Reshaping a minibinder against a RES domain-containing protein from Rhodocyclales

A tryptophan in a loop near the start of the target's chain was the landmark of this site, with its broad indole ring set among isoleucine, leucine and aspartate neighbors. The target was a RES domain-containing protein from Rhodocyclales, possibly just one domain of it, and the binder was an 85-residue minibinder. All structures and binding changes described here came from a computational model of the interface, and none was measured.

Target sequence: MAILWRLAQDWIDLDTGALLCAAEDFSCAGNGAAMIGGRWNSVGVAVIYLADSLALAQLEKRVHAPHRAPLGMVAVEVTLPSTLLSAATAVDVPEHWNVDNVDWSVGRTPTQAIGDAWLAAGASLLLRVPSVVVPVGWNYVLNPAHPDARKLRTRRIDYRPDPRLW

Starting binder sequence: MKEAVSRLESTKDKKQKSAFLQFILNSILFGSFDFSDDGDSILRRILKVIKEFRNEGKNSEIIDEYLDLLEEMFPDFDFNFDDDV

This is the structural model for those sequences.
């Protein structure tokens, strides 16, 4: 068995206070990436971003949330068969793949084209991508619609980042 | 961000609109987005949507937390503006 990590927030119905999607519920957790896009996905496509360690997930969050820690952040432990991790599609990164301050909701970039093609092919549960933040270790993009998604186990972990990280 | 806000404004389903608003607010408050060219216009459009939820919502505490953070981040912006602009 292999372990991947995500730092995320619950989605709350602002009208009623009801829970719309728990952070560990991967049937709905990819909706945020679908709404404004990400480095590896276009708008309209649900994916889930994972790191190969909690420390890497923390560093990714710190870089992408530079002003303060997000409200209500939780750690999600993702357990999966090691064969699914080793079957991840590897990426040949294009030039300038690691640009910062991109509004992913506006335009298709080369990295978004790669992620979109991987999703359209449906060949693997995971896309393995390099980290912009830390070149050692890997991030993963997960397709929650892939049949193998049912083989995942998710667990919410009580994790409160040290405030000195911000 | 202009396109994300336009999609937020056109979203009819309240549950999808709620999730969309939260994602946009998290991106503004905790992310690296720069909207220096249209910042006041974008923020005004977002605040109109927040006011819709606040006027009819039962969970005003999380909305109030988001508003407190927005006021801290944008201290010169008028958060009590009239909708008839």
């Amino acid at each position: 068995m292999a372990i991947l990590w995500r730092l995320a927030q619950d989605w709350i119905d602002l009208d009623t206070g009801a829970l719309l999607c728990a952070a560990e519920d991967f049937s709905c957790a990819g909706n945020g990436a679908a709404m404004i896009g990400g480095r590896w996905n276009s708008v309209g496509v649900a994916v889930i971003y994972l790191a190969d360690s909690l420390a890497l997930a923390q560093l990714e969050k710190r870089v992408h949330a530079p002003h303060r820690a997000p409200l209500g952040m939780v750690a999600v432990e993702v357990t999966l068969p090691s064969t699914l991790l080793s079957a991840a599609t590897a990426v040949d990164v294009p030039e300038h793949w690691n640009v910062d301050n991109v509004d992913w909701s506006v335009g298709r970039t080369p990295t978004q084209a790669i992620g979109d093609a991987w999703l359209a092919a449906g060949a693997s549960l995971l896309l393995r991508v390099p980290s912009v933040v830390v070149p050692v270790g890997w991030n993963y993009v997960l397709n929650p619609a892939h049949p193998d998604a049912r083989k995942l186990r998710t667990r919410r972990i009580d994790y409160r980042p040290d405030p000195r990280l911000w | 961000m202009k396109e994300a806000v336009s999609r937020l404004e056109s979203t009819k389903d309240k549950k999808q609109k709620s999730a969309f608003l939260q994602f946009i607010l998290n991106s503004i408050l905790f992310g690296s987005f720069d909207f220096s060219d249209d910042g006041d216009s974008i923020l005004r459009r977002i605040l109109k949507v927040i006011k819709e939820f606040r006027n009819e919502g039962k969970n005003s505490e999380i909305i109030d937390e988001y508003l407190d953070l927005l006021e801290e981040m944008f201290p010169d912006f008028d958060f009590n503006f009239d909708d008839d602009v």

In the starting model, the binder's second helix lay across that tryptophan, Trp11, and the target's nearby Ile12, Leu14, Met35 and Ile36. The binder's fourth helix reached both the Trp11 loop and a second target loop running from Ala65 to Leu71. Each round applied one or more mutations to the working design, the best binder so far, and compared the variant with it.

In round 1, introducing Arg7Gln into the binder left its predicted affinity about the same. Arg7, in the first helix, had hydrogen bonded to the backbone of the target's Met35 and Ser105 and rested against its Val43. The shorter, neutral glutamine held no lasting contact, which suggested that those interactions added little. The working design kept Arg7.

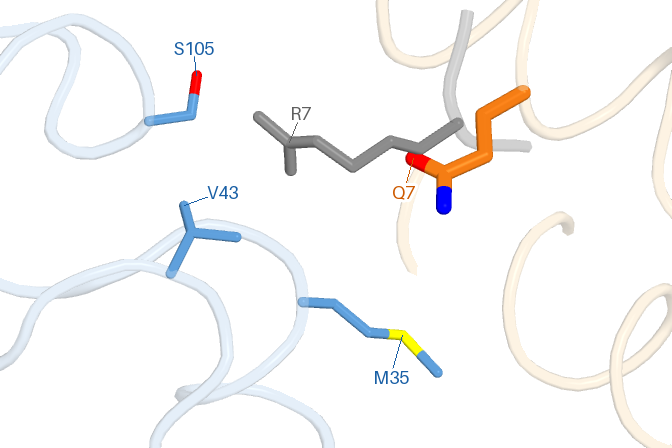
Arg7Gln beside the target's Met35, Val43 and Ser105, with the old side chain in gray, the new one in orange and target residues in blue. Here and below, any dashes link polar atoms that lie close in one sampled model; the description keeps to bonds found in a majority of the models.

In round 2, the Ser18Leu + Gln22Asn + Phe53Tyr + Glu72Tyr variant was predicted to bind far less tightly than the working design. The binder's Ser18 and Gln22, in the second helix, had hydrogen bonded to the backbone of the Trp11 loop and packed against the target's Leu14. Its loop residue Phe53 had touched the target's Leu14 and Asp15, and its Glu72 had formed a salt bridge with the target's Arg68. Leucine has no side-chain hydrogen bonding group, asparagine has less reach than glutamine, and tyrosine lacks glutamate's charge. Any of these could have mattered, but the variant could not be placed reliably on the target, and it was dropped with no single cause identified.

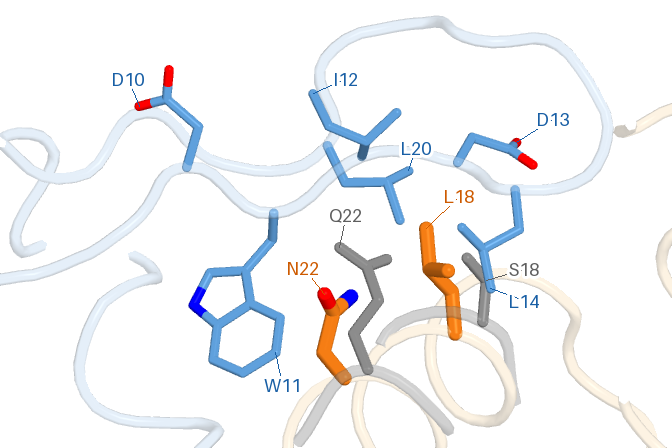
Gln22Asn and Ser18Leu near the target's Trp11, Ile12 and Leu14, with the variant laid onto the earlier design's pose.

The Phe23Ile variant of round 3 showed essentially unchanged binding in the model. Phe23, in the binder's second helix, had packed against the target's Trp11, Gly32 and Ile36. Isoleucine kept those partners and also reached Met35, so this hydrophobic patch apparently did not require an aromatic ring. With nothing gained, Phe23 stayed.

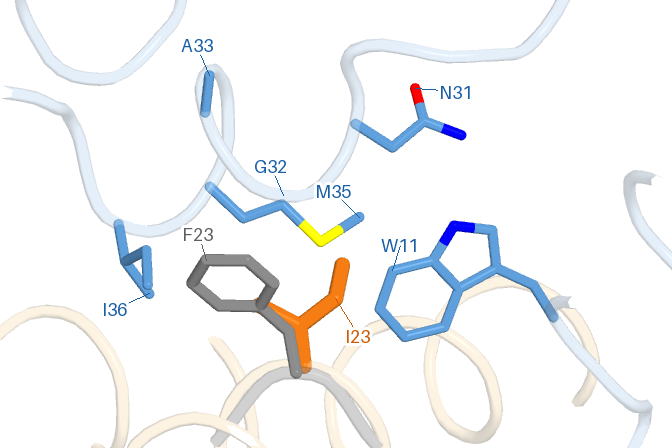
Phe23Ile among the target's Trp11, Gly32, Met35 and Ile36.

In round 4, introducing Phe20Gly + Leu29Met + Phe30Asp + Glu72Asp lowered the predicted affinity. The binder's Phe20 had covered the target's Met35, its Leu29 had grazed His67, and its Glu72 had paired with Arg68. The binder's Phe30 had lain against the target's Arg68, Ala69, Pro70 and Leu71, with a backbone hydrogen bond to Ala65. The variant had no trustworthy pose, so its new contacts were unknown. Removing aromatic rings and putting a charge against a largely nonpolar surface were plausible costs, though none was tested alone. The set was discarded.

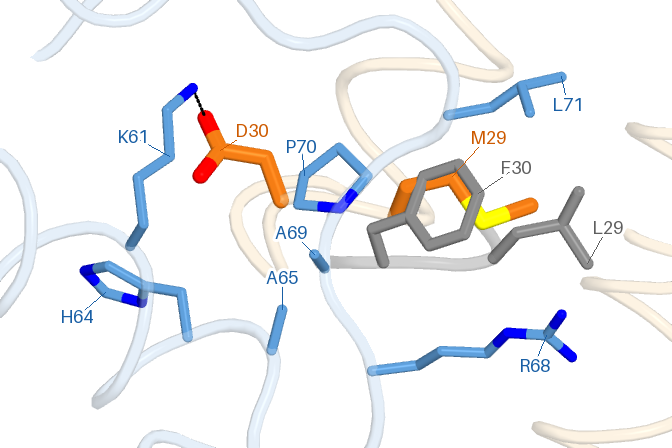
Phe30Asp and Leu29Met with the target's His64, Ala65, Arg68, Pro70 and Leu71.

In round 5, the Arg7Ala variant was expected to bind about as tightly as the working design. Like glutamine, alanine gave up the contacts with the target's Met35, Val43 and Ser105. This strengthened the inference that the arginine contributed little, perhaps because a long, flexible side chain pays for its hydrogen bonds in lost freedom and lost water. Arg7 again remained.

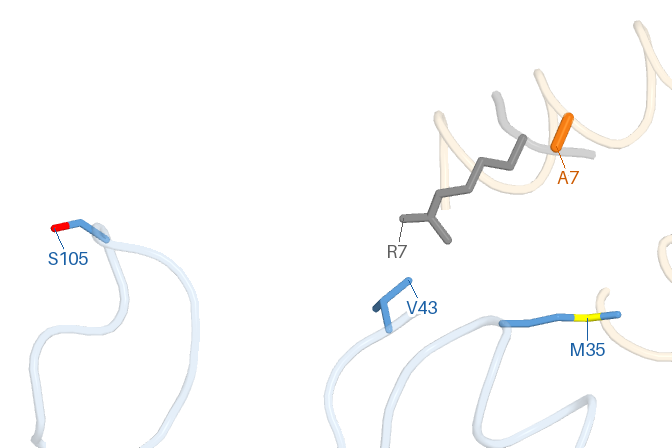
Arg7Ala near the target's Met35, Val43 and Ser105.

The Phe23Val + Glu56Lys variant of round 6 showed better predicted binding. Valine packed against the target's Trp11, Met35 and Ile36, whereas phenylalanine had touched Gly32 in place of Met35. Glu56, in a binder loop, had held its negative charge close to the target's Asp15, and the lysine replacing it made no persistent contact. Relief of that repulsion was a reasonable explanation, although the valine's share could not be separated out. Both mutations entered the working design.

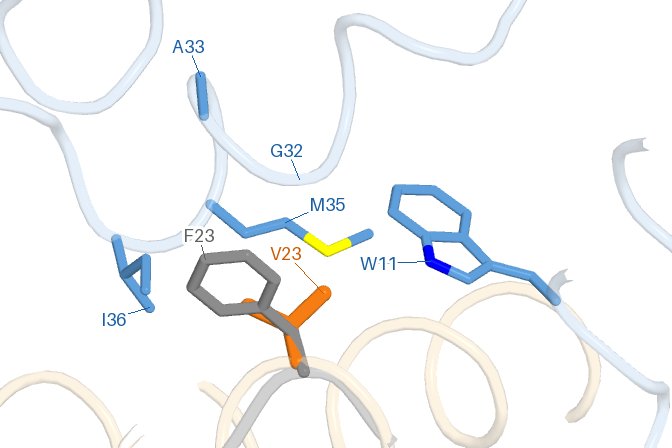
Phe23Val against the target's Trp11, Met35 and Ile36.

In round 7, introducing Arg7Lys + Val23Ile + Asn26Asp + Asn59Glu sharply lowered the predicted affinity. Lys7 lost the hydrogen bond to the target's Met35 backbone, Ile23 added Gly32 to valine's target partners, and Asp26 kept asparagine's hydrogen bond to the target's Gln9. Asn59, in the fourth helix, had no stable contact by this stage, while Glu59 brushed the target's Asp15. The binder's Ser18 and Gln22 both lost their packing on the target's Leu14, though Gln22 gained a hydrogen bond to the target's Asp10 backbone. New negative charges near an aspartate-rich loop may have disturbed the fit, but no mutation could be blamed individually, and none was kept.

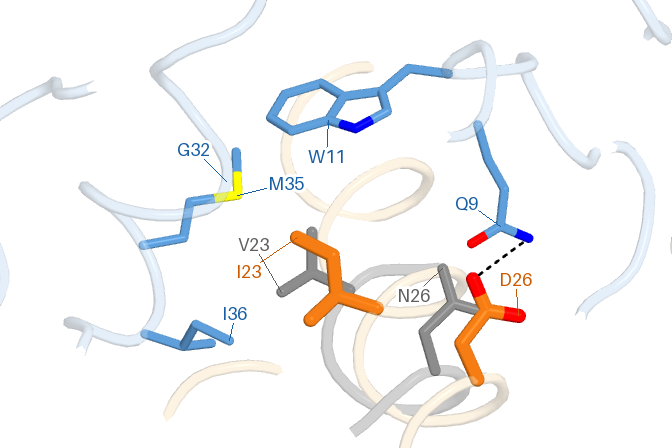
Val23Ile and Asn26Asp near the target's Gln9, Trp11, Met35 and Ile36.

In round 8, the Phe53Trp variant was modelled as binding less tightly than the working design. Tryptophan touched the target's Leu14 and Asp15, just as phenylalanine had. Elsewhere, the binder's Ile62 and Tyr66 gained packing on the target's Leu14 and its Met73 on His67, while its Ser18 lost packing on Leu14. The larger ring may have shifted how that leucine was held, but the contacts did not clearly explain the decline. Phe53 was retained.

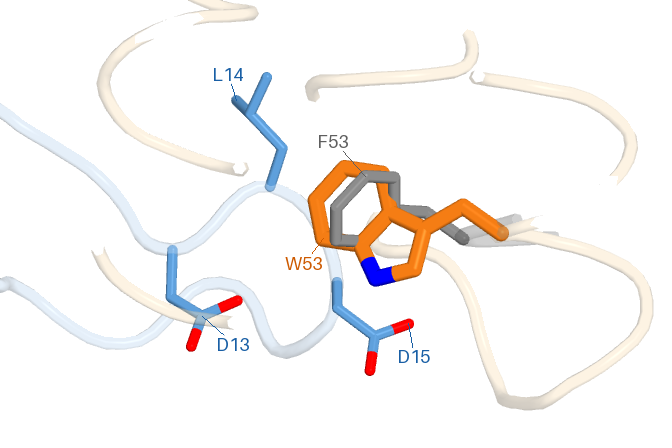
Phe53Trp by the target's Asp13, Leu14 and Asp15, with the old binder laid onto the new pose.

The Lys14Asn variant of round 9 showed little change in computed binding. The binder's Lys14, in the second helix, had formed a salt bridge with the target's Asp15, and asparagine replaced this with a hydrogen bond. A neutral donor therefore seemed an adequate partner for that carboxylate. The working design kept the lysine.

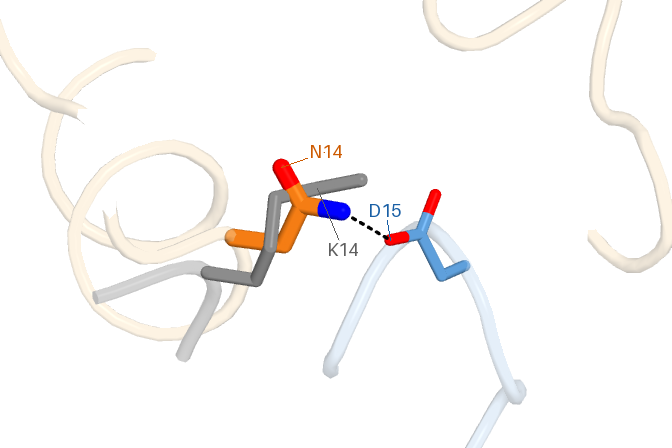
Lys14Asn next to the target's Asp15.

In round 10, introducing Asn59Ala raised the binder's predicted affinity. The asparagine had lacked a steady partner, whereas alanine packed against the target's Leu14. A small methyl group probably suited that nonpolar neighbor better than an unpaired amide, and alanine also tends to stabilize helices. Ala59 was carried forward.

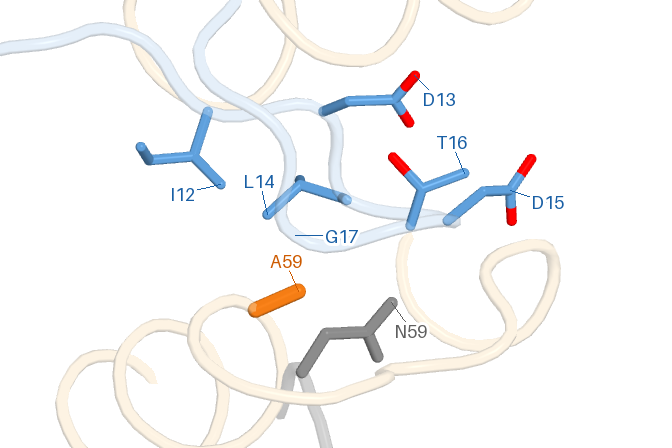
Asn59Ala beside the target loop from Ile12 to Gly17, including Leu14.

In round 11, the Met73Glu variant was predicted to bind about as tightly as the working design. Met73, in the fourth helix, had no regular target contact in that design, and glutamate formed a salt bridge with the target's Arg68. Meanwhile, a backbone hydrogen bond between the binder's Gly31 and the target's His64 disappeared. The two may have offset each other, or the new charge pair may have been worth little with the binder's Glu72 already engaging Arg68. The mutation was not adopted in this round.

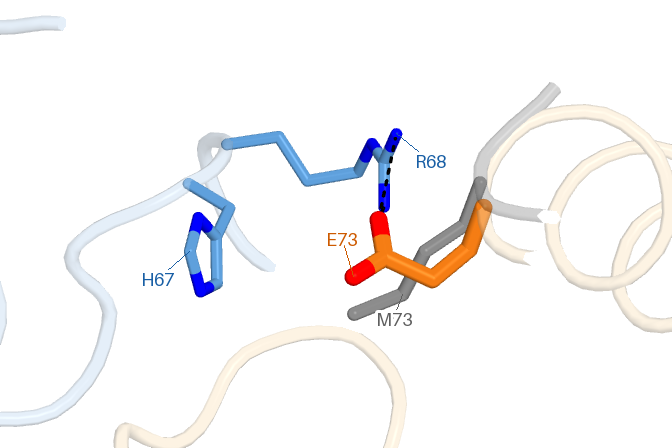
Met73Glu with the target's His67 and Arg68.

The Ala19Leu + Ser27Glu + Ser32Gly + Met73Glu variant of round 12 showed stronger predicted binding. In the second helix, Ala19 had only skimmed the target's Leu20 and Met35, but leucine packed against its Trp11 and Asn31. Ser27 had hardly reached the target's Ile36, but glutamate lay against it and hydrogen bonded to the target's His64. Gly32, in a binder loop, remained as marginal a contact as the serine, and Glu73 again paired with the target's Arg68.

The binder's Lys56 also gained a backbone hydrogen bond to the target's Asp15, while its Gly31 lost the bond to His64 and its Glu65 lost packing on Leu71. Because Met73Glu alone had made little difference, the longer side chains at binder positions 19 and 27 were likely contributors, though neither was isolated. All four mutations joined the working design.

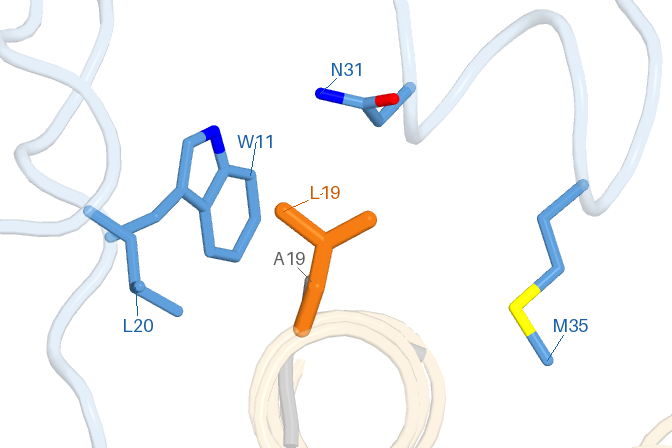
Ala19Leu among the target's Trp11, Leu20, Asn31 and Met35.

In round 13, introducing Phe30Leu + Phe53Tyr weakened the predicted affinity. Leucine kept the target's Ala65 and Pro70 but no longer reached Arg68, Ala69 or Leu71. Tyrosine touched the target's Asp15 as well as Leu14, yet the neighboring binder residue Arg54 lost its contacts with Asp15. The binder's Leu19 also traded the target's Asn31 for Leu20. Reduced coverage at binder position 30 and a disturbed loop around position 53 were both credible causes, and both phenylalanines stayed.

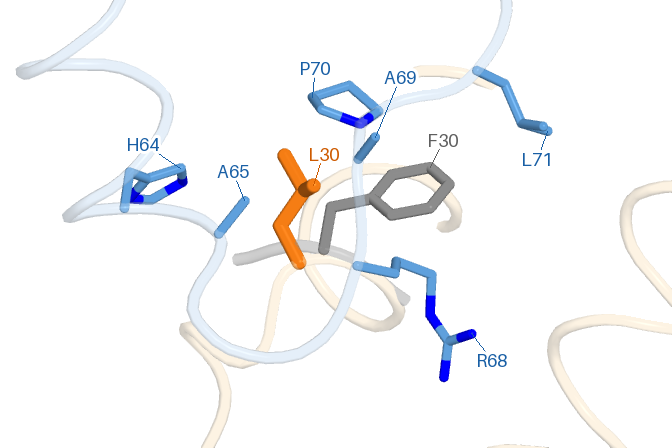
Phe30Leu by the target's Ala65, Arg68, Ala69, Pro70 and Leu71.

In round 14, the Lys14Glu variant was expected to bind less tightly than the working design. The salt bridge to the target's Asp15 vanished, and glutamate found no stable partner. The binder's Arg54 also lost its hold on Asp15, and its Asn55 lost a backbone hydrogen bond to the target's Leu14, although its Glu65 regained packing on the target's Leu71. Since neutral asparagine had been tolerated earlier, the likely problem was a carboxylate that repelled Asp15 and could not donate a hydrogen bond to it. Lys14 was kept.

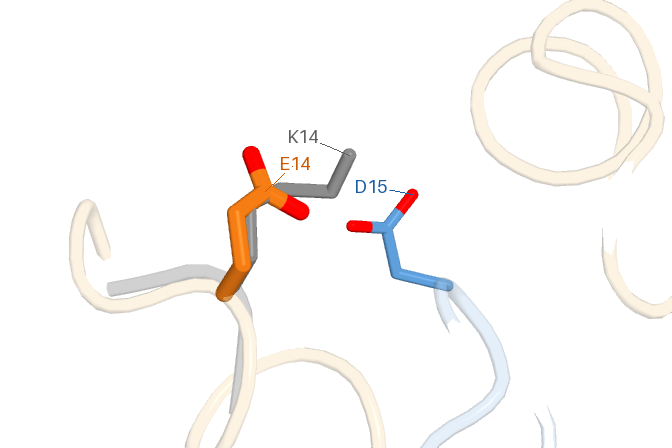
Lys14Glu near the target's Asp15.

The Gly31Ala variant of round 15 showed much the same modelled binding. This binder loop position had lightly touched the target's His64, Ala65 and Pro66, and alanine added a glancing contact with His67. The binder's Phe30 backbone and Glu73 gained hydrogen bonds to the target's His67, and its Lys56 packed against the target's Thr16. The contacts did not explain why these additions brought no benefit, and Gly31 remained.

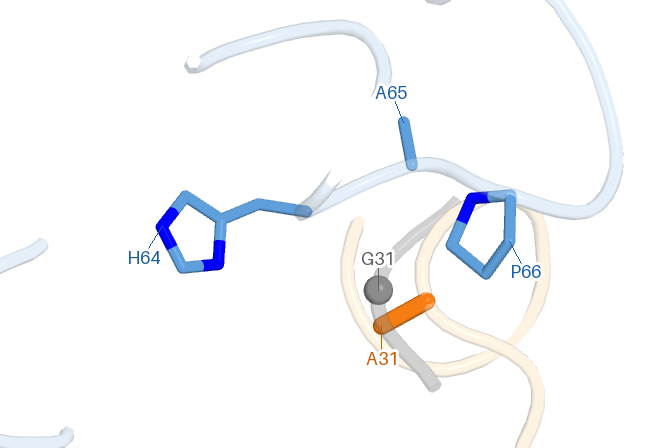
Gly31Ala alongside the target's His64, Ala65 and Pro66.

The best design overall was the one from round 12, carrying Ala19Leu + Phe23Val + Ser27Glu + Ser32Gly + Glu56Lys + Asn59Ala + Met73Glu. It was predicted to bind far better than the starting binder, and its interface was modelled with confidence.

Final binder sequence: MKEAVSRLESTKDKKQKSLFLQVILNEILFGGFDFSDDGDSILRRILKVIKEFRNKGKASEIIDEYLDLLEEEFPDFDFNFDDDV

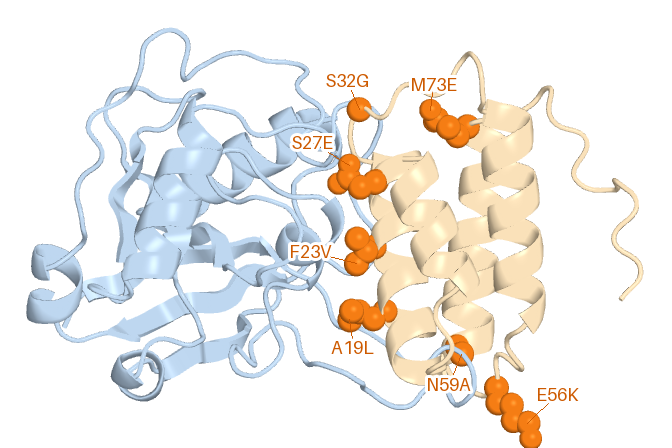
The whole final complex, with the target in pale blue, the binder in pale orange and the side chains that differ from the start as orange spheres.

Taken together, the predictions favored a close, mostly nonpolar fit around the target's Leu14, supplied by the binder's Leu21, Phe53, Ala59 and Ile63. Alanine was preferred to asparagine at position 59, and phenylalanine to the bulkier tryptophan at 53. The target's Trp11, Met35 and Ile36 were covered by the binder's Leu19, Phe20 and Val23, and a branched aliphatic side chain sufficed at 23. The best model also kept the binder's broad Phe30 ring across the target's Ala65 to Leu71 loop, and hydrogen bonds from its Ser18 and Gln22 to the backbone of the Trp11 loop. Variants altering those three residues fared worse, though always with other mutations present.

For charge, the predictions favored a positive or neutral donor at binder position 14 and no acids near the target's Asp15, a lesson shown directly at position 14 and only suggested at 56 and 59. Glutamates were accommodated at binder position 27, facing the target's His64, and at 72 and 73, facing its Arg68. Neither Arg7's contacts nor the extra salt bridge from position 73 mattered much alone, so the predictions favored snug packing and the avoidance of like charges over simply adding polar contacts.